# Side-chain preferences of a nanobody designed against YvoA

The target is the HTH-type transcriptional repressor YvoA from Eubacteriales.

Target sequence: MEWKLDDSRPIWPQLKEQLIIAIVAGRFQMGGSFPTVRELAEDAGVNRNTMQRALSELEHDGFVITNRTAGRTVTTDEGLVARMKEQIAMQNIEKFIREMEAIGYGADDIVKMIQERGVEKK

Starting nanobody, numbered sequentially along its chain: QWQLVESGGGLVQAGGSLRLSCTASGFTLDKYNNGWYRQTAGNEREWVAFIYFGGKTDYADSVKGRFTISRDNAKNTVYLQMNSLKPEDTAVYYCATEFPFAGSIDSWGQGTPVTVSS

Predicted starting complex, target first:
């Protein structure tokens, strides 16, 4: 994983959010094996307790399932994954719009720019 | 268009309590991560308490057990209940909103000063 961690803020929510992005992007197969706490903590360069908290919250939200004999597996709940993917997309759109407004573009201008880009690809 | 307005700061004696409020307009708080930060003169802002868009909370070690963050979605307001206040808690307290998944702070309030006298 390519982690983007900011030490000036709590680490475990950042770990959880970036793992959710990886799951909804298909980096881990639905119903498939999920990495261990140790593997993820070593990969991210973080304390195991911090990664454990992120994984506990990921499991609480239903993105991973802990099995006694199979370790952790990725959810098979397609509805959960689809809803989260849409939520992430809308957050990125809102952030983009606010950044464009900060440099002086209005909503109508932004829509026109996106539409013109799509036409030019033809 | 997005605004955060803090209130509830003031002067309080050590051992006392205050409740800070942060009301949002232009957006709904429960879609975002919400935090309280504080700043003393000459220092960087430090995070104090955090409420995740899913409702989970976290606290800086220096305030655990004394401060409680909460959110009232009907009032579009996040609160910081501060108990057992110490002179070290003296600071300007800021409310902030952060985009989940993007990890950037998008909006800050004006700040509300809190003074804890010994």
């Amino acid at each position: 994983m390519e982690w983007k961690l900011d030490d000036s803020r709590p680490i475990w929510p950042q770990l959880k959010e970036q793992l959710i992005i990886a799951i909804v992007a298909g980096r881990f197969q639905m119903g498939g094996s999920f990495p261990t706490v140790r593997e993820l903590a070593e990969d991210a360069g973080v304390n195991r307790n911090t990664m454990q908290r992120a994984l506990s919250e990921l499991e609480h939200d239903g993105f991973v399932i802990t099995n006694r004999t199979a370790g952790r597996t990725v959810t098979t709940d397609e509805g959960l994954v689809a809803r989260m993917k849409e939520q992430i997309a809308m957050q990125n759109i809102e952030k983009f719009i606010r950044e464009m407004e900060a440099i002086g573009y209005g909503a109508d201008d932004i829509v026109k720019m996106i539409q013109e880009r799509g036409v030019e690809k033809k | 268009q997005w605004q955060l307005v803090e209130s509830g700061g003031g002067l309080v004696q050590a051992g006392g309590s205050l409740r800070l409020s942060c009301t949002a307009s232009g957006f709904t708080l429960d879609k975002y991560n919400n935090g309280w930060y504080r700043q003393t003169a000459g220092n960087e802002r430090e995070w104090v308490a955090f409420i995740y868009f899913g409702g989970k909370t976290d606290y800086a070690d220096s305030v655990k057990g004394r401060f409680t963050i909460s959110r009232d979605n009907a009032k579009n307001t996040v609160y910081l209940q501060m108990n057992s206040l110490k002179p070290e808690d003296t600071a300007v307290y800021y409310c902030a909103t952060e985009f989940p998944f993007a990890g950037s702070i998008d909006s800050w309030g004006q700040g509300t000063p809190v003074t804890v006298s010994s």

All structures and binding effects described here are computed, and none is measured.

Step 1. Tyr32→Phe removes the hydroxyl from a CDR1 residue that rests against target Gln91. The variant is predicted to associate about as readily as the reference, meaning the best design so far, and the starting nanobody keeps that role. Phe32 only grazes Gln91, and binder Thr57 loses its backbone hydrogen bond to target Arg53, suggesting that neither contact contributes much.

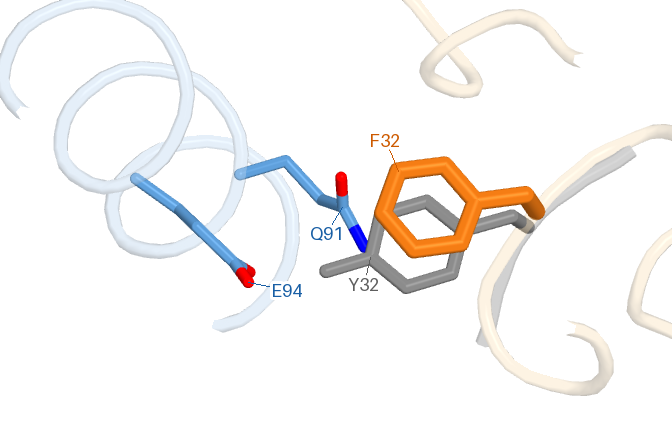
Tyr32→Phe beside target Gln91 and Glu94, with the old side chain gray, the new one orange and target residues blue. Throughout, dashed lines are the polar contacts of just the one model drawn; the discussion ignores those that don't recur across predictions.

Step 2. Tyr32→Arg replaces the same ring beside target Gln91, while Glu98→Lys reverses the charge of a CDR3 residue salt-bridged to target Arg9. The prediction is a far worse binder, and both mutations are discarded. No bound arrangement can be modelled reliably. Repulsion between the new lysine and Arg9 is a plausible cause, although the arginine at position 32 may also contribute.

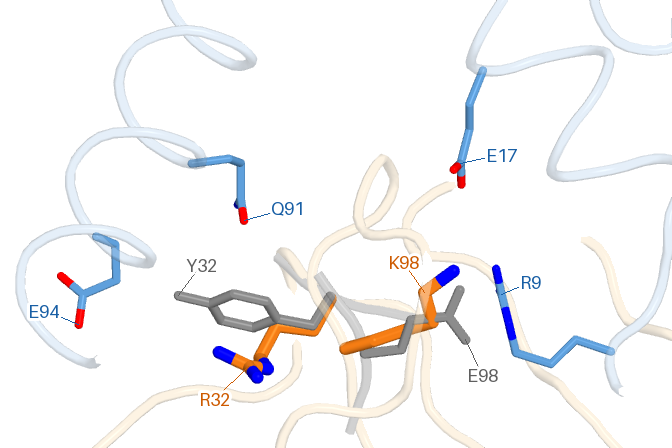
Glu98→Lys and Tyr32→Arg, superimposed on the reference pose, with target Arg9, Glu17, Gln91 and Glu94.

Step 3. Pro100→His and Asp106→Glu both alter CDR3, where the proline lies against target Gln91 and the aspartate pairs with target Arg98. In models of the complex, the variant binds less favorably than the reference, which stands. Its placement is too uncertain to assign contacts. Since glutamate preserves the charge, losing proline's rigidity may be the larger disturbance, but the effects are not separated.

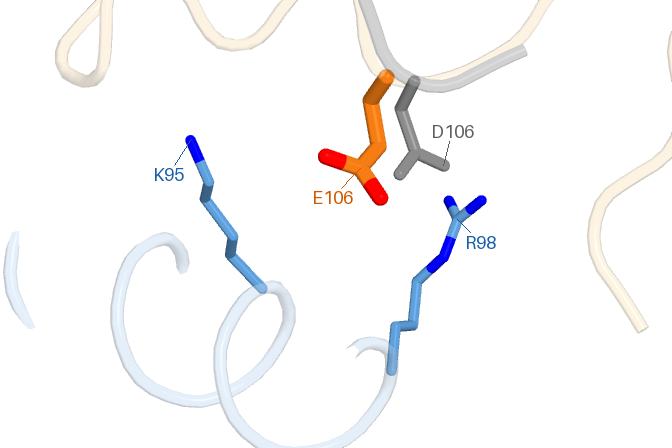
Asp106→Glu with target Lys95 and Arg98.

Step 4. Lys56→Val shortens a CDR2 side chain that touches target Trp12 and forms a salt bridge with target Glu57. With this mutation, the reference is predicted to be outperformed, and Val56 is carried forward. Valine keeps the Trp12 contact, while the salt bridge and the bond from binder Thr57 to target Arg53 disappear. A compact nonpolar group probably suits the tryptophan ring better than a flexible, charged one.

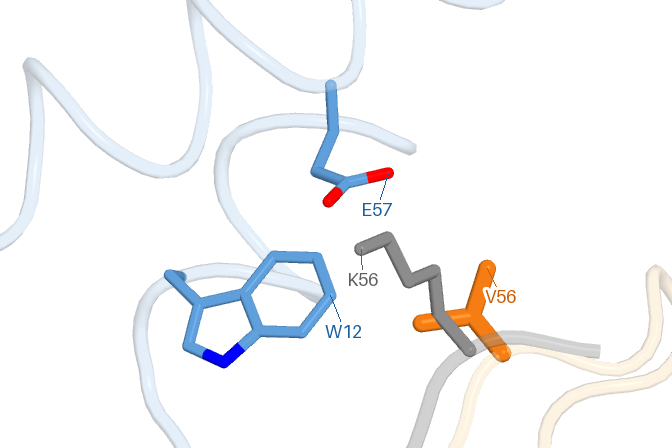
Lys56→Val beside target Trp12 and Glu57.

Step 5. Asp58→Thr in CDR2 accompanies Ser107→Tyr in CDR3. The aspartate hydrogen-bonds to target Trp12 and pairs with target Arg53, while the serine hardly reaches target Arg98. Should both be adopted, the target is expected to be held about equally tightly, so the reference remains. Thr58 sits against target Pro10 and Trp12, and Tyr107 stays peripheral. CDR3 loses some contacts with target Arg9 but gains others with target Gln91 and Lys95, so the changes may cancel.

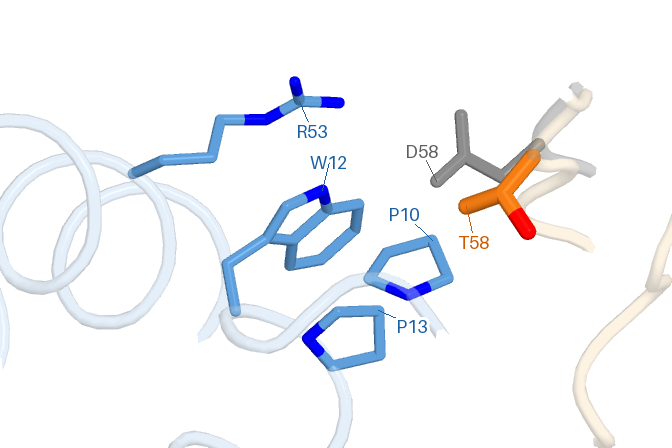
Asp58→Thr among target Pro10, Trp12, Pro13 and Arg53.

Step 6. Lys31→Ile changes a CDR1 residue with a backbone hydrogen bond to target Gln91, and Phe53→Ile removes a CDR2 ring lying against target Gln87. The variant is predicted to associate less readily than the reference and is set aside. Both isoleucines make only glancing contact. Losing the bond and the packing without compensation may explain the result, though neither mutation can be singled out.

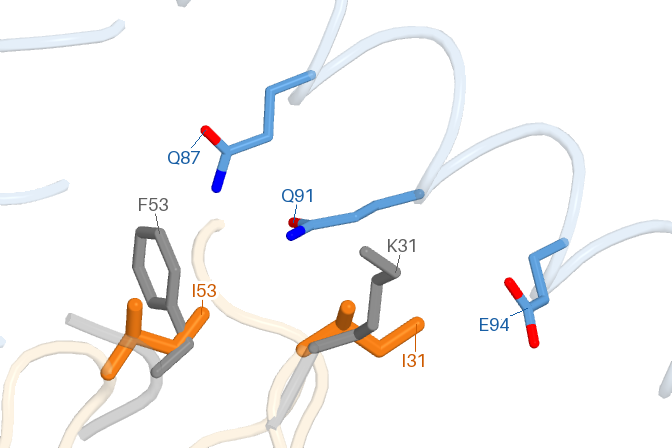
Lys31→Ile and Phe53→Ile with target Gln87, Gln91 and Glu94.

Step 7. Phe101→Thr replaces a CDR3 residue that nestles among target Glu17, Ile20, Ile21, Met84 and Ile88 and makes a backbone hydrogen bond to Glu17. The computed result is a much worse binder, which is not retained. The variant has no dependable bound position. Threonine is probably too small and polar to fill this largely hydrophobic pocket between helices.

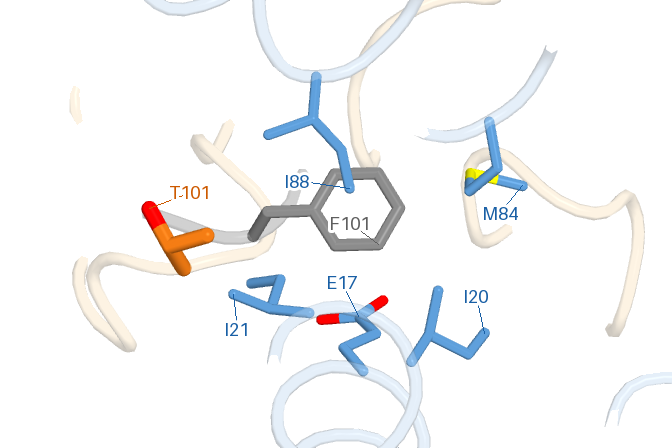
Phe101→Thr among target Glu17, Ile20, Ile21, Met84 and Ile88.

Step 8. Tyr32→Phe, at a residue now only brushing target Gln91 and Glu94, is combined with Phe101→Arg in the hydrophobic pocket. When the complex is modelled, this variant binds far less favorably than the reference and is rejected. Its contacts cannot be assigned with confidence. Because Tyr32→Phe alone is neutral in step 1, the likely cause is arginine, whose charge would be costly to bury among nonpolar side chains.

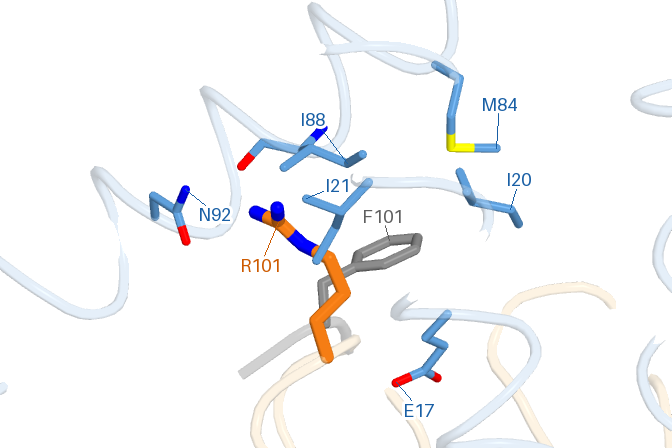
Phe101→Arg, superimposed on the reference pose, with target Glu17, Ile20, Ile21, Met84, Ile88 and Asn92.

Step 9. Glu98→Asp shortens the acidic partner of target Arg9. If the mutation is made, the reference is predicted to be roughly matched, so glutamate stays. Asp98 preserves the salt bridge, which suggests that charge matters more here than exact reach.

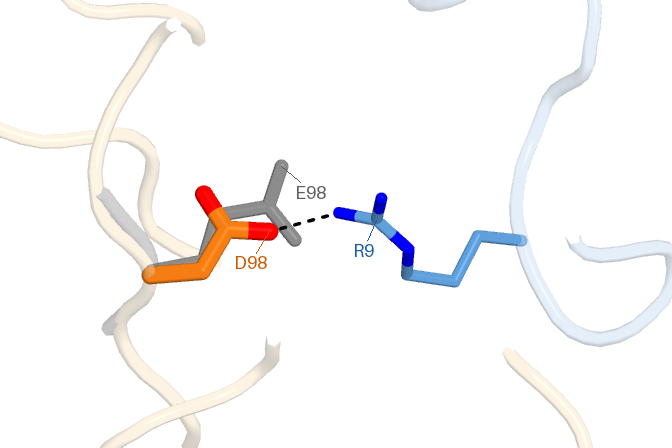
Glu98→Asp beside target Arg9.

Step 10. Lys31→Arg and Ser107→Trp enlarge, respectively, the residue backbone-bonded to target Gln91 and the one skimming target Arg98. Should they be adopted, the modelled hold on the target is about as tight, and neither is kept. Arg31 retains the bond, Trp107 leans on Arg98, and binder Asp106 gains a salt bridge to target Lys95. Binder Ile105 leaves target Arg9, perhaps offsetting these additions.

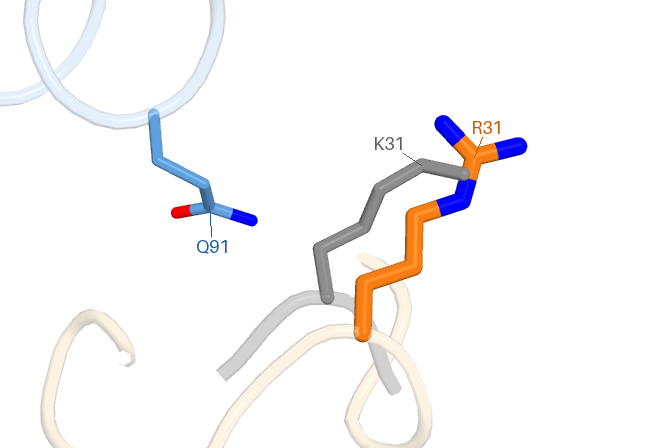
Lys31→Arg beside target Gln91.

Step 11. Gly103→Gln and Asp106→Tyr change CDR3 residues that supply a backbone hydrogen bond to target Arg9 and a salt bridge to target Arg98. The variant is expected to associate about as readily as the reference, which is unchanged. Gln103 hydrogen-bonds to target Gln14, Gln18 and the Lys4 backbone, while Tyr106 lies against Arg98. These contacts may merely repay the loss of the original two and of binder Ile105's packing against Arg9.

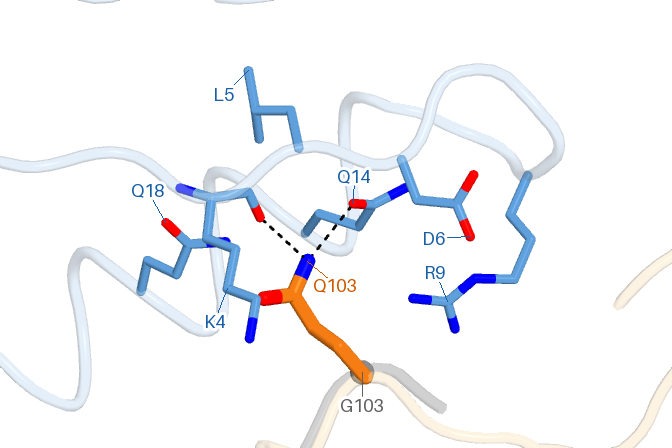
Gly103→Gln with target Lys4, Leu5, Asp6, Arg9, Gln14 and Gln18.

Step 12. Ser104→Gly removes a CDR3 side chain in marginal contact with target Arg9 and Lys95. The prediction is essentially no change in binding, and serine remains. Gly104 just reaches Arg9, and neighboring Gly103 loses its backbone bond to that residue. Neither the serine hydroxyl nor that bond appears essential.

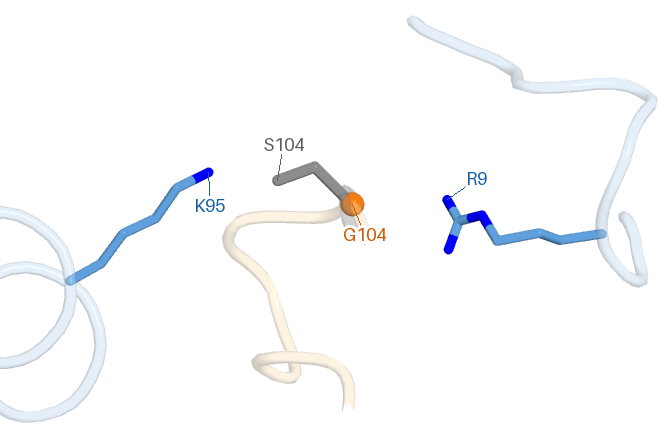
Ser104→Gly with target Arg9 and Lys95.

Step 13. Gly103→Ser adds a small side chain at the residue backbone-bonded to target Arg9. In the computed complex, the variant binds about as favorably as the reference and is not taken forward. Ser103 makes the same bond, consistent with a position that has room for a side chain but little need of one.

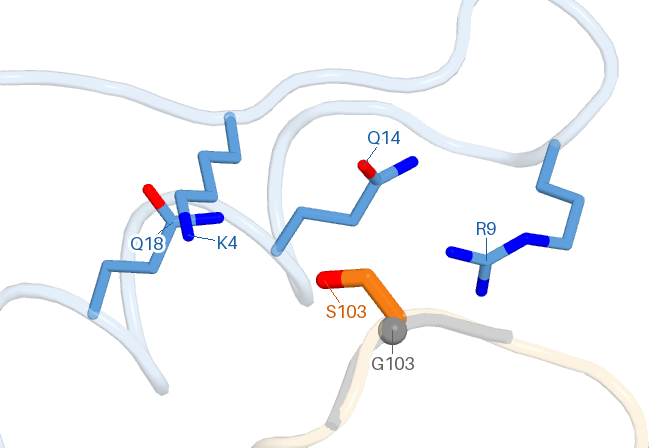
Gly103→Ser with target Lys4, Arg9, Gln14 and Gln18.

Step 14. Ile105→Gly strips away a CDR3 side chain resting on target Arg9. If it goes ahead, the variant is predicted to roughly equal the reference, which keeps its isoleucine. Gly105 has no persistent contact and binder Gly103 loses its bond to Arg9, but binder Ala102 gains a backbone hydrogen bond to target Lys95. The loop may compensate by shifting.

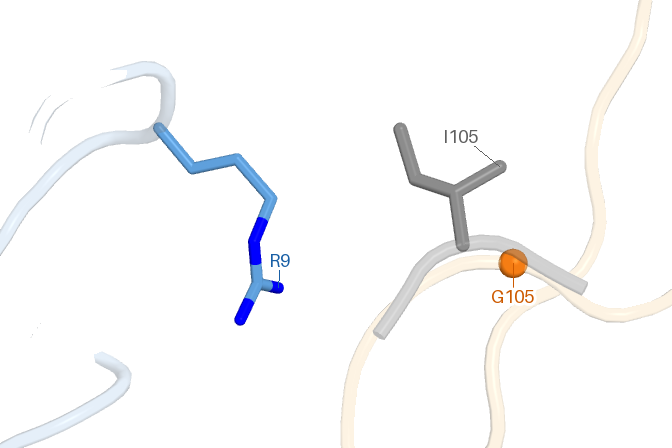
Ile105→Gly beside target Arg9.

Step 15. Phe99→Lys replaces a CDR3 ring lying across target Glu94 and Lys95. Should it be adopted, the target is predicted to be held far more weakly, so phenylalanine stays. Lys99 contacts target Gln91 and Lys95 and hydrogen-bonds to the Gln91 backbone, while binder Asp106 pairs with Lys95. These polar contacts apparently cannot replace the ring's broad surface, and a positive charge near target Lys95 and Arg98 may add repulsion.

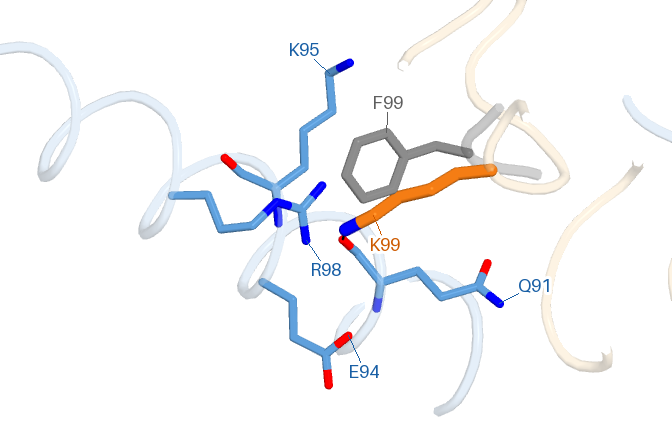
Phe99→Lys with target Gln91, Glu94, Lys95 and Arg98.

Step 16. Asp58→Gly removes the partner of target Trp12 and Arg53, while Phe101→Trp enlarges the ring in the hydrophobic pocket. The variant is computed to associate less readily than the reference and is dropped. Gly58 makes no lasting contact, whereas Trp101 keeps the pocket contacts and adds a hydrogen bond to target Gln91. Binder Tyr52, Phe99 and Pro100 lose packing against target Trp12, Glu94 and Gln91, respectively. A gap at position 58, crowding at 101, or both could be responsible.

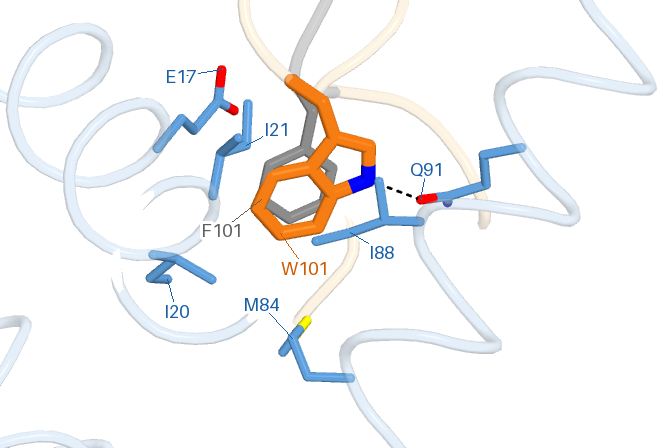
Phe101→Trp among target Glu17, Ile20, Ile21, Met84, Ile88 and Gln91.

Step 17. Lys31→Thr alters the residue backbone-bonded to target Gln91, and Asp58→Val replaces the acid engaging target Trp12 and Arg53. The prediction is a better binder, and both mutations enter the reference. Thr31 scarcely meets Gln91 and binder Tyr52 leaves Trp12, while Val58 fits against target Pro10 and Trp12. Threonine reaches the same pair in step 5 without benefit, so valine's wholly nonpolar surface may be the advantage, although a contribution from Thr31 cannot be excluded.

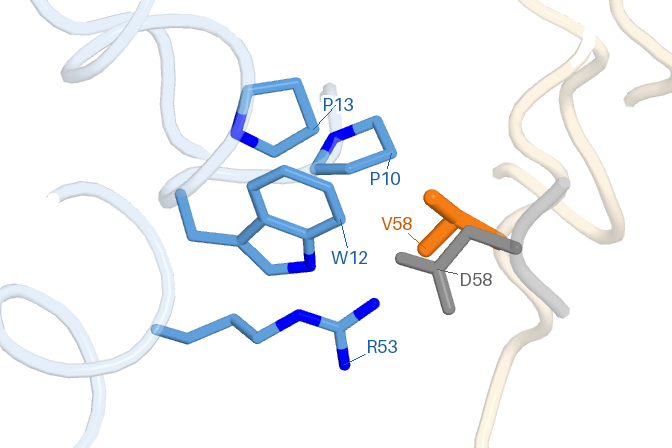
Asp58→Val among target Pro10, Trp12, Pro13 and Arg53.

Step 18. Asn33→Tyr enlarges a CDR1 residue hydrogen-bonded to target Glu17. In the modelled complex, the variant binds more favorably than the reference and replaces it. Tyr33 both bonds to Glu17 and lies against it. Binder Glu98 gains packing against target Arg9, while binder Phe53 eases away from target Gln87. The ring probably helps by burying more surface while preserving the polar interaction.

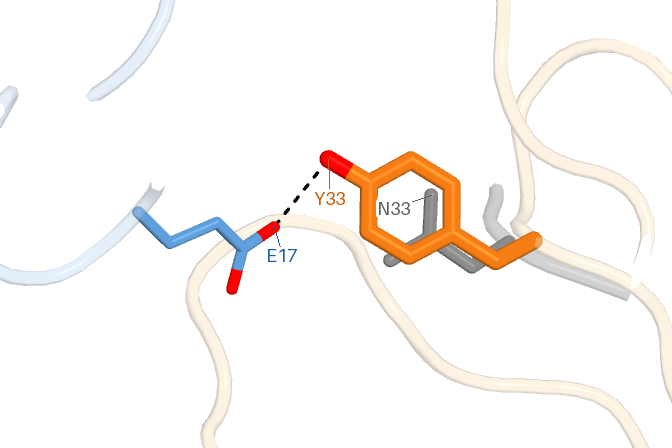
Asn33→Tyr beside target Glu17.

Step 19. Phe53→Leu changes a residue now only grazing target Gln87, and Ala102→Gly removes a CDR3 methyl group touching target Lys95. With both in place, the reference is predicted to be outperformed, and the pair is kept. Leu53 remains marginal, whereas Gly102 forms a backbone hydrogen bond to Lys95. Glycine may let the loop settle closer, but the same bond brings no net gain in step 14, and neither mutation is tested alone.

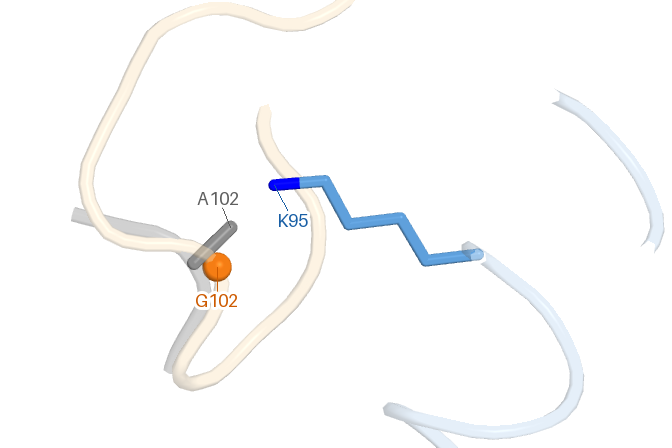
Ala102→Gly beside target Lys95.

The best design overall is that of step 19, which carries Lys31→Thr, Asn33→Tyr, Phe53→Leu, Lys56→Val, Asp58→Val and Ala102→Gly. It is predicted to bind far better than the starting nanobody, and its interface is modelled with confidence.

Final sequence: QWQLVESGGGLVQAGGSLRLSCTASGFTLDTYYNGWYRQTAGNEREWVAFIYLGGVTVYADSVKGRFTISRDNAKNTVYLQMNSLKPEDTAVYYCATEFPFGGSIDSWGQGTPVTVSS

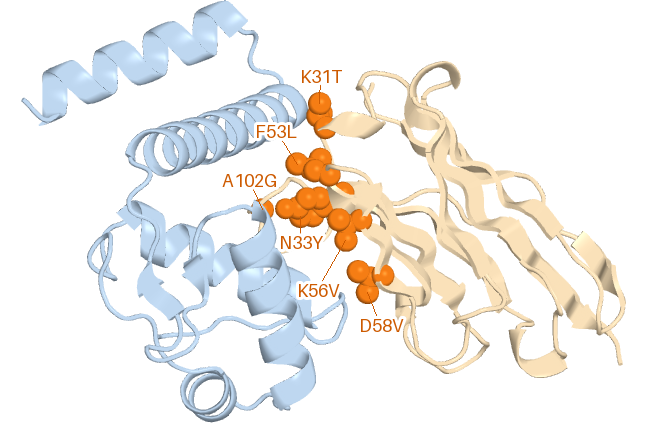
The whole final complex, with the target pale blue, the binder pale orange and side chains that differ from the start as orange spheres.

The predictions favor an interface anchored by two aromatic residues in CDR3. Binder Phe101 fills the pocket formed by target Ile20, Ile21, Met84 and Ile88, and binder Phe99 covers the target helix at Glu94, Lys95 and Arg98. An acid of either length at binder position 98 pairs with target Arg9. On weaker evidence, proline is preferred at position 100, against target Gln91.

Around this core, the models favor tyrosine at binder position 33, facing target Glu17, and compact nonpolar residues at 56 and 58 on the target's Pro10 and Trp12 patch, even at the expense of salt bridges. Binder Tyr33 and Val56 are supported individually, whereas Val58, Thr31, Leu53 and Gly102 are supported only as members of pairs. Binder positions 103 to 107 tolerate several substitutions, but extra contacts there bring no predicted gain.

The predictions argue most strongly against a small polar or positively charged residue at binder position 101 and against lysine at 99. Paired mutations also caution against reversing the charge at 98, and against combining glycine at 58 with a bulkier ring at 101.